Changing a nanobody against a YjgF-family protein

The surface covered by this nanobody lay on a putative translation initiation inhibitor of the YjgF family from Saliniramus. It combined a partly helical stretch rich in glutamate, a C-terminal loop bearing tryptophan and leucine, and an arginine near the N-terminus. All structures and outcomes here were computed, and none was measured.

Target sequence: MRRFITTTQSPEAEFGFARAVIQDPFVFLSCVYGYDPESMTMPEDVTQQTCNCWDSIAATLQGAESALEEIVKARICVTDPAYGEPVLDACARRMAEILPASTLMVVSGLMRPEMKVGIEVTAMWSLAREW

Starting nanobody, numbered sequentially rather than by an antibody scheme: QVQLVETGGGLVQAGGSLRLSCAASGNSISNMRLGWFRQAPGKQRELVAAISSLGDTYYADSVKGRFTISRDNTKGSVYLQMNSLKPEDTAVYYCAAKAFYEDGSTETYWGRGTQVTVSS

Structure prediction before any mutation:
Amino acid sequence: MRRFITTTQSPEAEFGFARAVIQDPFVFLSCVYGYDPESMTMPEDVTQQTCNCWDSIAATLQGAESALEEIVKARICVTDPAYGEPVLDACARRMAEILPASTLMVVSGLMRPEMKVGIEVTAMWSLAREW
Amino acid sequence: QVQLVETGGGLVQAGGSLRLSCAASGNSISNMRLGWFRQAPGKQRELVAAISSLGDTYYADSVKGRFTISRDNTKGSVYLQMNSLKPEDTAVYYCAAKAFYEDGSTETYWGRGTQVTVSS
């Protein structure tokens, strides 16, 4: 059975997409951006945007009865090649023991000029023996 | 903190049935993934069955069609109905609960185990 996670943010409902789609054994997350979850402001520093992305991903996964360790695929978009290394460094702190299949790509832009990074992940319900 | 206590183990003849129960105390397990593991002497512990907080289930291939996992969130319990038991099902059976935290981490609580012995 397919299930959906939505947030109180209006863009998902307005544009016809969910925060996440749960289709056993997978959890598909829509791309997240680096907004501070409390103030909804975008920090200037790309590393802070990246940390905010991962915090949002972690919280969404909790709602899907999943965790960072269950991520199998990550797609990372940055808007400038200069952001590549600092974003990869920040992502490595969250992905080091997970080892998902990862792609980083440089894109011409995201929906707003202050957005420097976007992260999309897919998780898989883990039946690993190392609960 | 969650404490898990298994009951219902024992000696049974091949082809028989047993029902394992696991009672939780402490924090609620209603939002946790619950499971049964087993460990036979000289073998690695293996996942036997799991059930999500939403009722999705997993079974190891060796027990499919014979074992049924269920949960009662009101009582804070998880169960394993074991039918058509075989000597190779002989093991210590452990209840487990996996919590999922907002920071993306997990924690697993384990029971002490209950012995199941299937005689031929």
């Amino acid at each position: 059975m397919r299930r959906f996670i939505t947030t109180t943010q209006s863009p998902e409902a307005e544009f016809g997409f969910a925060r996440a789609v749960i289709q056993d054994p997978f959890v598909f997350l829509s791309c997240v951006y680096g907004y501070d979850p409390e103030s909804m402001t975008m920090p200037e520093d790309v590393t802070q945007q990246t940390c905010n992305c991962w915090d949002s991903i972690a919280a969404t996964l909790q709602g899907a009865e999943s965790a960072l360790e269950e991520i199998v695929k990550a797609r990372i978009c940055v808007t400038d090649p200069a952001y590549g290394e600092p974003v990869l460094d920040a992502c490595a702190r969250r992905m080091a023991e997970i080892l998902p299949a990862s792609t980083l790509m440089v894109v011409s832009g995201l929906m707003r000029p202050e957005m420097k990074v976007g992260i999309e992940v897919t998780a898989m319900w883990s039946l690993a023996r190392e609960w | 903190q969650v404490q898990l206590v298994e009951t219902g183990g024992g000696l049974v003849q091949a082809g028989g049935s047993l029902r394992l129960s696991c009672a939780a105390s402490g924090n609620s397990i209603s939002n946790m993934r619950l499971g049964w593991f087993r460990q036979a002497p000289g073998k690695q512990r293996e996942l036997v069955a799991a059930i999500s907080s939403l009722g999705d289930t997993y079974y190891a291939d060796s027990v499919k069609g014979r074992f049924t996992i269920s949960r009662d969130n009101t009582k804070g319990s998880v169960y394993l109905q074991m039918n058509s038991l075989k000597p190779e099902d002989t093991a210590v059976y452990y209840c487990a609960a996996k919590a999922f935290y907002e920071d993306g981490s997990t924690e697993t609580y384990w029971g002490r185990g209950t012995q199941v012995t299937v005689s031929s």

At the start, the binder's R33, D56 and K98 formed salt bridges with the target's E70, R3 and E69, respectively. Binder F37, A96, T108 and W110 gathered around target W131, while CDR3 ran along target residues 59 to 68. Each variant was made from the best design so far, called the current lead, and compared with it.

The first variant, Y101K in CDR3, was predicted to bind better and became the current lead. The tyrosine had only grazed target A58 and Q62, and the lysine only grazed Q62, so direct contacts did not explain the gain. A positive charge may have suited this acidic region.

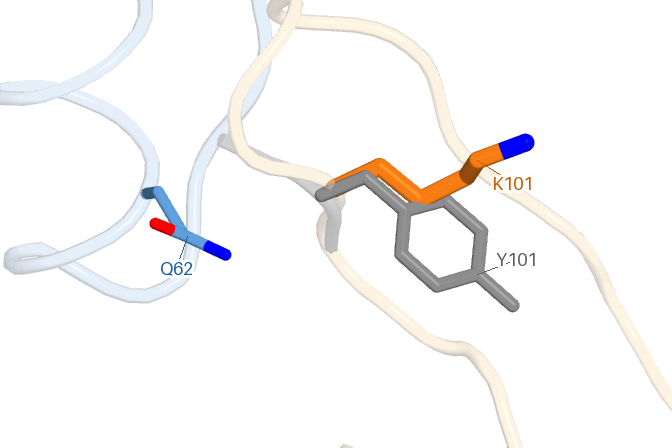
Y101K beside target Q62, with the old side chain in gray, the new one in orange and target residues in blue. Only one of the repeated predictions is pictured each time, with dashes for its possible hydrogen bonds; the text follows the consensus of the predictions, so the two can differ.

With F100L and D103H in CDR3, predicted affinity was far lower. F100 had rested against target Q62, E65 and S66, with a backbone hydrogen bond to Q62, whereas D103 had made little contact. The variant could not be placed reliably on the target. Losing the aromatic ring was a plausible cause, though neither change was tested alone.

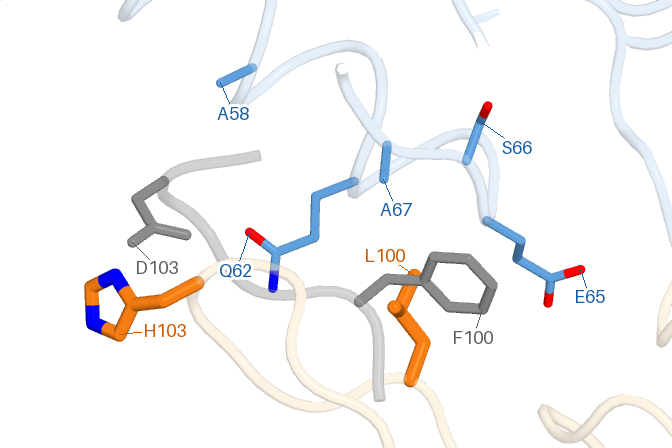
F100L and D103H with target A58, Q62, E65, S66 and A67.

A variant combining K98L, K101Y and S105P in CDR3 was predicted to bind far worse. K98 had paired with target E69 and lain against W131, and leucine cannot form a salt bridge. K101Y undid the earlier change, and proline may have constrained the loop near target A67. Without a dependable binding pose, these explanations remained inferences.

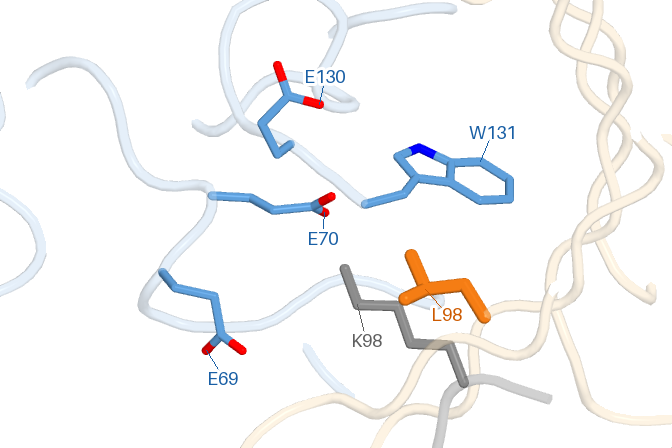
K98L with target E69, E70, E130 and W131.

K101R with G104I gave much lower predicted affinity and no trustworthy pose. The first change kept a positive charge at the edge of the interface. The second replaced a CDR3 glycine whose backbone had hydrogen-bonded to that of target L68, a close approach that may have left no room for a branched side chain.

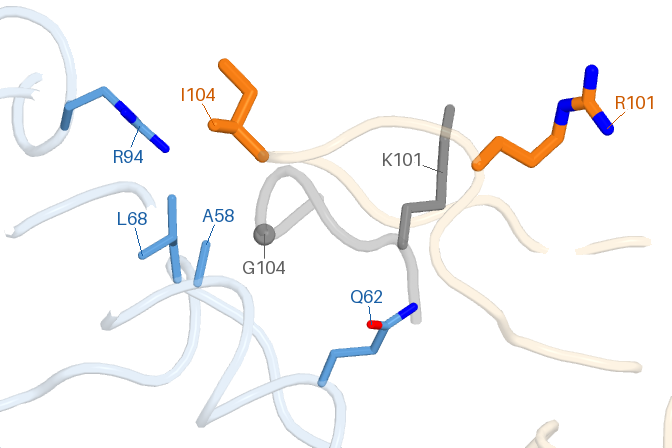
G104I and K101R laid onto the earlier design's pose, with target A58, Q62, L68 and R94.

The variant with D56F and Y58W in CDR2 and E102D in CDR3 was predicted to bind far worse. F56 reached target P25, F26 and M124, and W58 kept the tyrosine's contacts with L127 and A128. However, the binder shifted, leaving D102 near target R3. Binder R33 found new partners in target D24 and R129 but lost its hydrogen bonds to the E65 and S126 backbones, and binder S53 lost its backbone bond to E65. The new contacts apparently did not compensate.

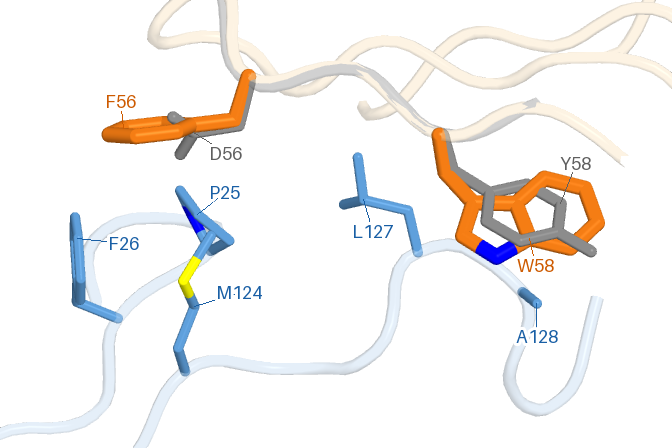
D56F and Y58W with target P25, F26, M124, L127 and A128, the old binder laid onto the new pose.

Pairing R33L in CDR1 with E102P lowered predicted affinity. L33 still touched target L127 and W131, but gave up the arginine's hydrogen bonds to the E65 and S126 backbones and its salt bridge, which in this lead was with E65. P102 settled against target Q62. The lost polar contacts seemed the likelier cost.

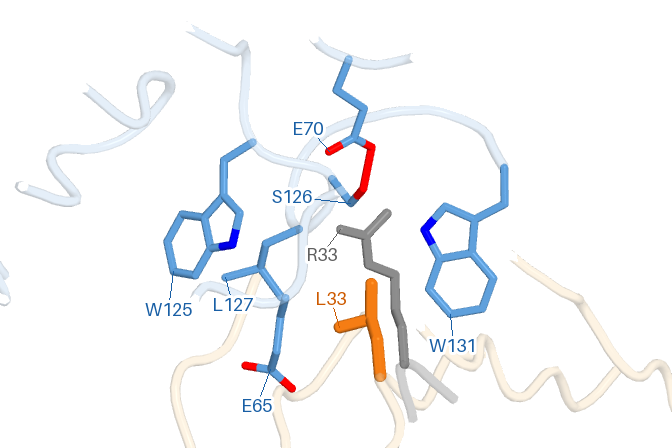
R33L with target E65, E70, W125, S126, L127 and W131.

E102P together with T106P was predicted to bind much worse. Both original residues had only skimmed the target, and no reliable pose emerged, so contacts offered little explanation. Proline restricts the backbone, and adding two may have distorted CDR3.

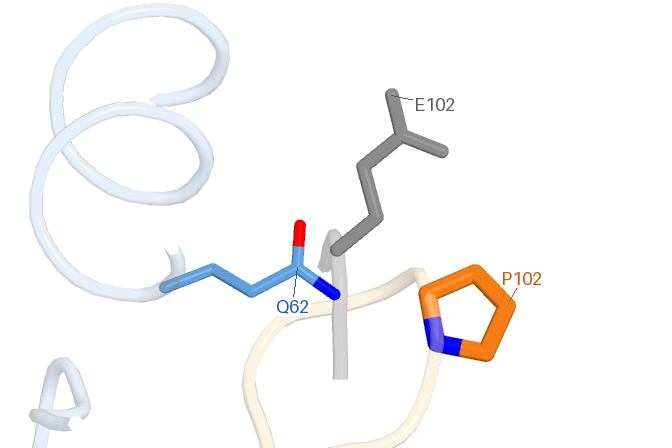
E102P laid onto the earlier design's pose, beside target Q62.

For S53Q and Y58V in CDR2, predicted affinity was lower. Q53 kept a side-chain hydrogen bond to target E65 but lacked the backbone bond that serine had made. V58 touched target W125 and L127 instead of L127 and A128. Elsewhere, binder R33 lost its bond to target S126, and binder D56 came close to target D24, where like charges would repel.

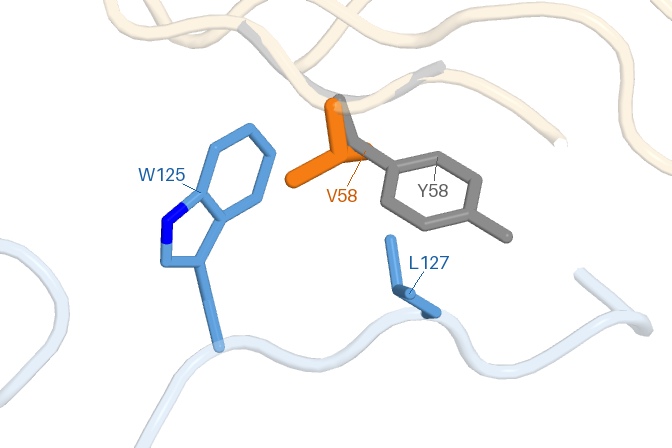
Y58V with target W125 and L127, the old binder laid onto the new pose.

The CDR2 variant S52N, L54Y and D56F was predicted to bind better, and it became the current lead. N52 lay against target W125, where serine had made little contact. L54 had touched only target R3, while Y54 also reached I22, A64, E65 and W125 and hydrogen-bonded with R3 and G63. F56 covered target D24, P25, W125 and L127, replacing a loosely engaged aspartate. Broader packing and the removal of an acid near D24 probably helped, although no change could be credited alone.

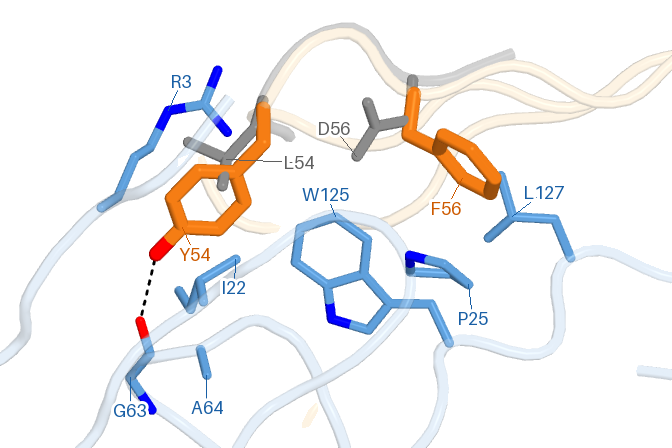
L54Y and D56F with target R3, I22, P25, G63, A64, W125 and L127, the old binder laid onto the new pose.

Adding L34M in CDR1 and Y58L in CDR2 gave higher predicted affinity, and both were carried forward. Residue 34 only brushed target W131 before and after. L58 sat against target W125 and L127, where tyrosine had met L127 and A128. Binder R33 and A50 gained contact with W125, and binder L47 with L127, although R33 left L127 and Y54 lost its bond to target R3 and its contact with I22. The smaller leucine may have let this hydrophobic patch fit more closely.

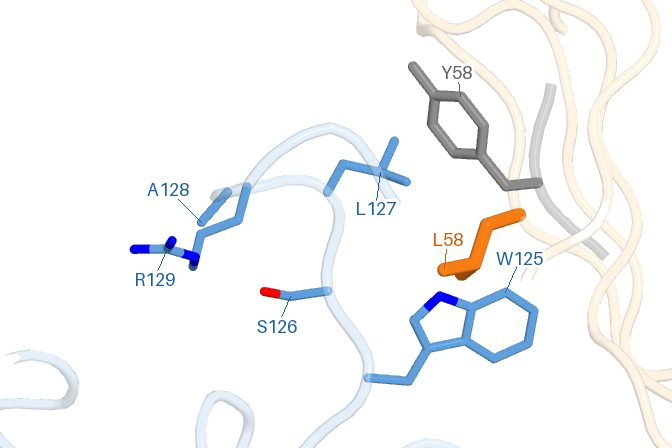
Y58L with target W125, S126, L127, A128 and R129.

E102P alone left predicted affinity about the same and was not kept. It exchanged contact with target A59 for contact with Q62. This tolerance suggested that R33L and T106P had mattered more in the earlier pairs, though those were made in a different lead.

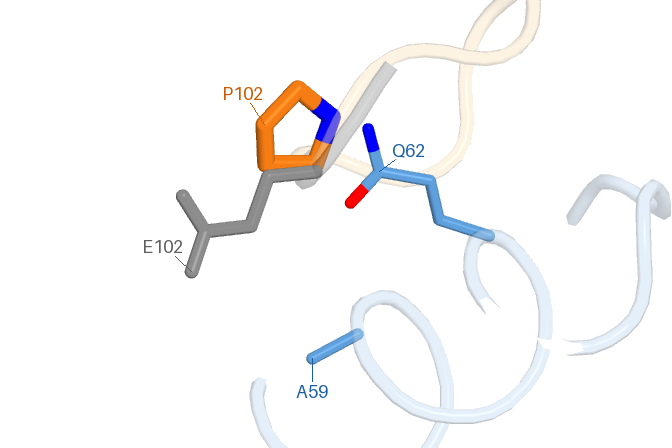
E102P with target A59 and Q62.

A variant carrying F56S, K98R and G104N was predicted to bind far worse. S56 hydrogen-bonded to target D24 but lost the ring's packing against P25 and W125. R98 kept the lysine's contacts and added a salt bridge to target E70. N104 touched target A58 but lacked glycine's backbone bond to L68. The losses at 56 and 104 may have outweighed the added polar contacts.

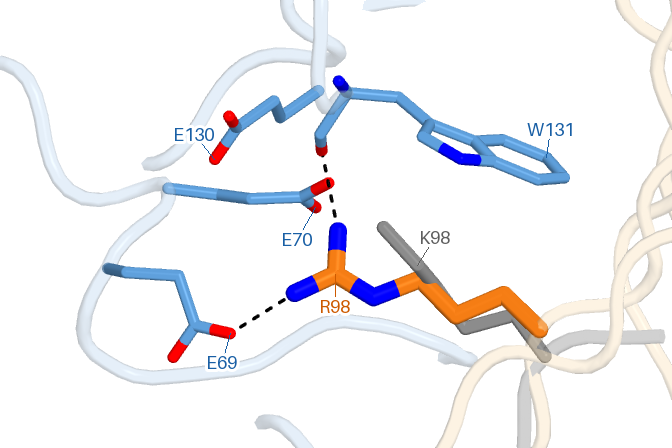
K98R with target E69, E70, E130 and W131.

With R33Y and N52K, predicted affinity was again much lower. Y33 lay against target E130 and W131, without arginine's salt bridge to E70 or its hydrogen bonds to the E65 and W131 backbones. K52 bonded to target E65 and E130, but binder residues 52 and 54 both lost their hydrogen bonds to target D24. Moving the positive charge seemed a poor substitute for the arginine's network.

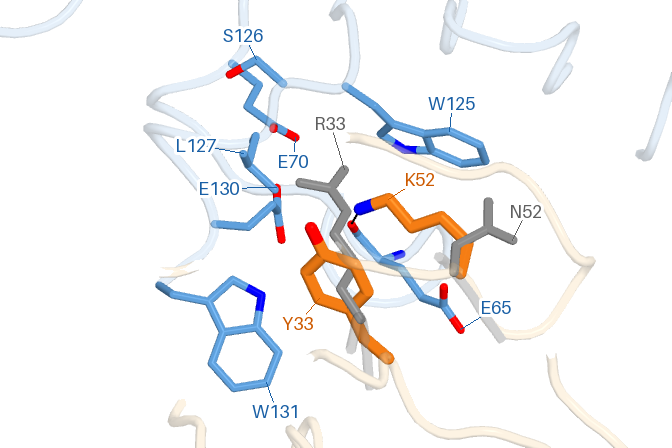
R33Y and N52K with target E65, E70, W125, S126, L127, E130 and W131.

L58M with T106I was predicted to bind worse. Methionine touched target W125 and L127 just as leucine had. I106 pressed against target A67 and E69, which threonine had scarcely reached, and binder K98 lost its salt bridge to E69. The isoleucine may have crowded that charge pair.

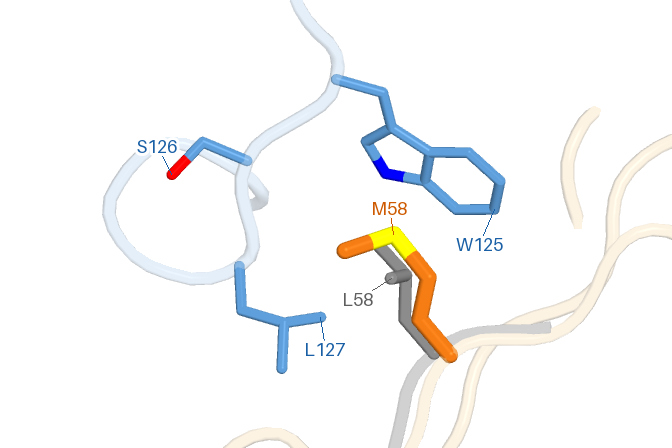
L58M with target W125, S126 and L127.

The single change E102H was predicted to bind about as well as the current lead, which stayed in place. Histidine kept the contact with target A59 and added a hydrogen bond to Q62. Such a bond can bring little when it merely replaces bonds to water.

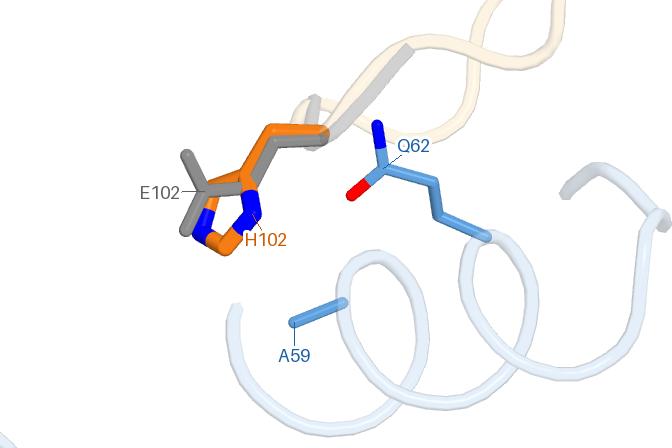
E102H with target A59 and Q62.

N31Y in CDR1 with G104L gave far lower predicted affinity. Neither new residue held a consistent contact with the target. N31 had only brushed target E65, but replacing G104 removed the backbone bond to L68, and binder Y54 also lost its bond to target D24. Every variant replacing this glycine fared far worse, although each carried other changes too.

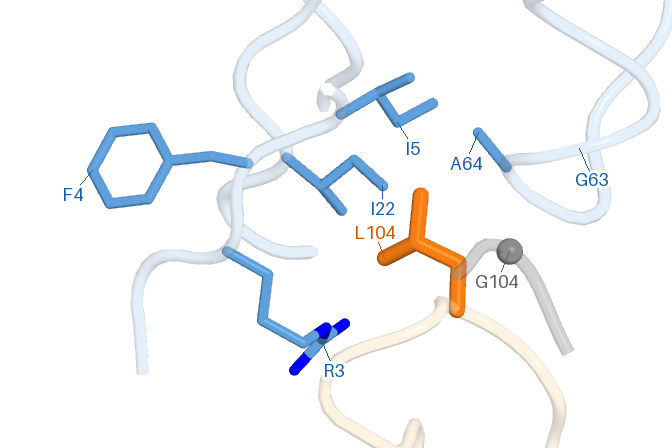
G104L with target R3, F4, I5, I22, G63 and A64, the old binder laid onto the new pose.

The best design overall carried L34M, S52N, L54Y, D56F, Y58L and Y101K. It was predicted to bind far better than the starting nanobody, with a confidently modelled interface.

Final sequence: QVQLVETGGGLVQAGGSLRLSCAASGNSISNMRMGWFRQAPGKQRELVAAINSYGFTLYADSVKGRFTISRDNTKGSVYLQMNSLKPEDTAVYYCAAKAFKEDGSTETYWGRGTQVTVSS

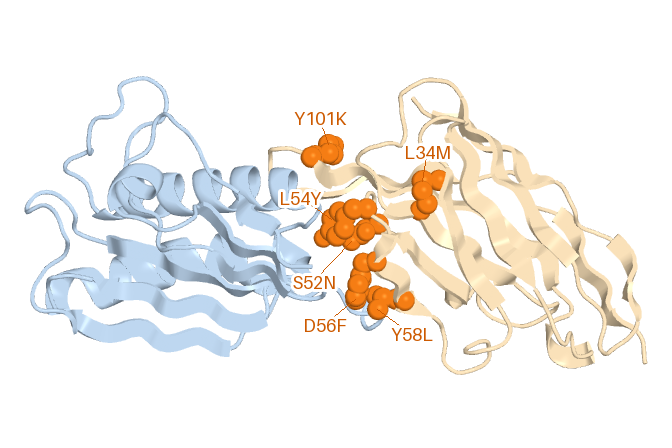
The whole final complex, with the target in pale blue, the binder in pale orange and side chains that differ from the start as orange spheres.

The predictions favored a binder that met the target's acidic stretch with charge and hydrogen bonds: R33 for target E70 and the E65 backbone, K98 for E69, and a small S53 for E65. In CDR3 they favored keeping an aromatic F100 and a glycine at 104 against the target's L68 backbone, with lysine preferred to tyrosine at 101. Position 102 tolerated proline or histidine.

In CDR2 the favored combination was a polar N52, aromatic Y54 and F56, and leucine at 58, together covering target R3, D24, P25, W125 and L127. The binder's F37, L47 and A96, never varied, supplied a hydrophobic seat for target W131. The changes to avoid, inferred from combined variants, were replacing R33 or F100, adding a side chain at 104, placing proline at 105 or 106, and disturbing the salt bridge from K98 to target E69.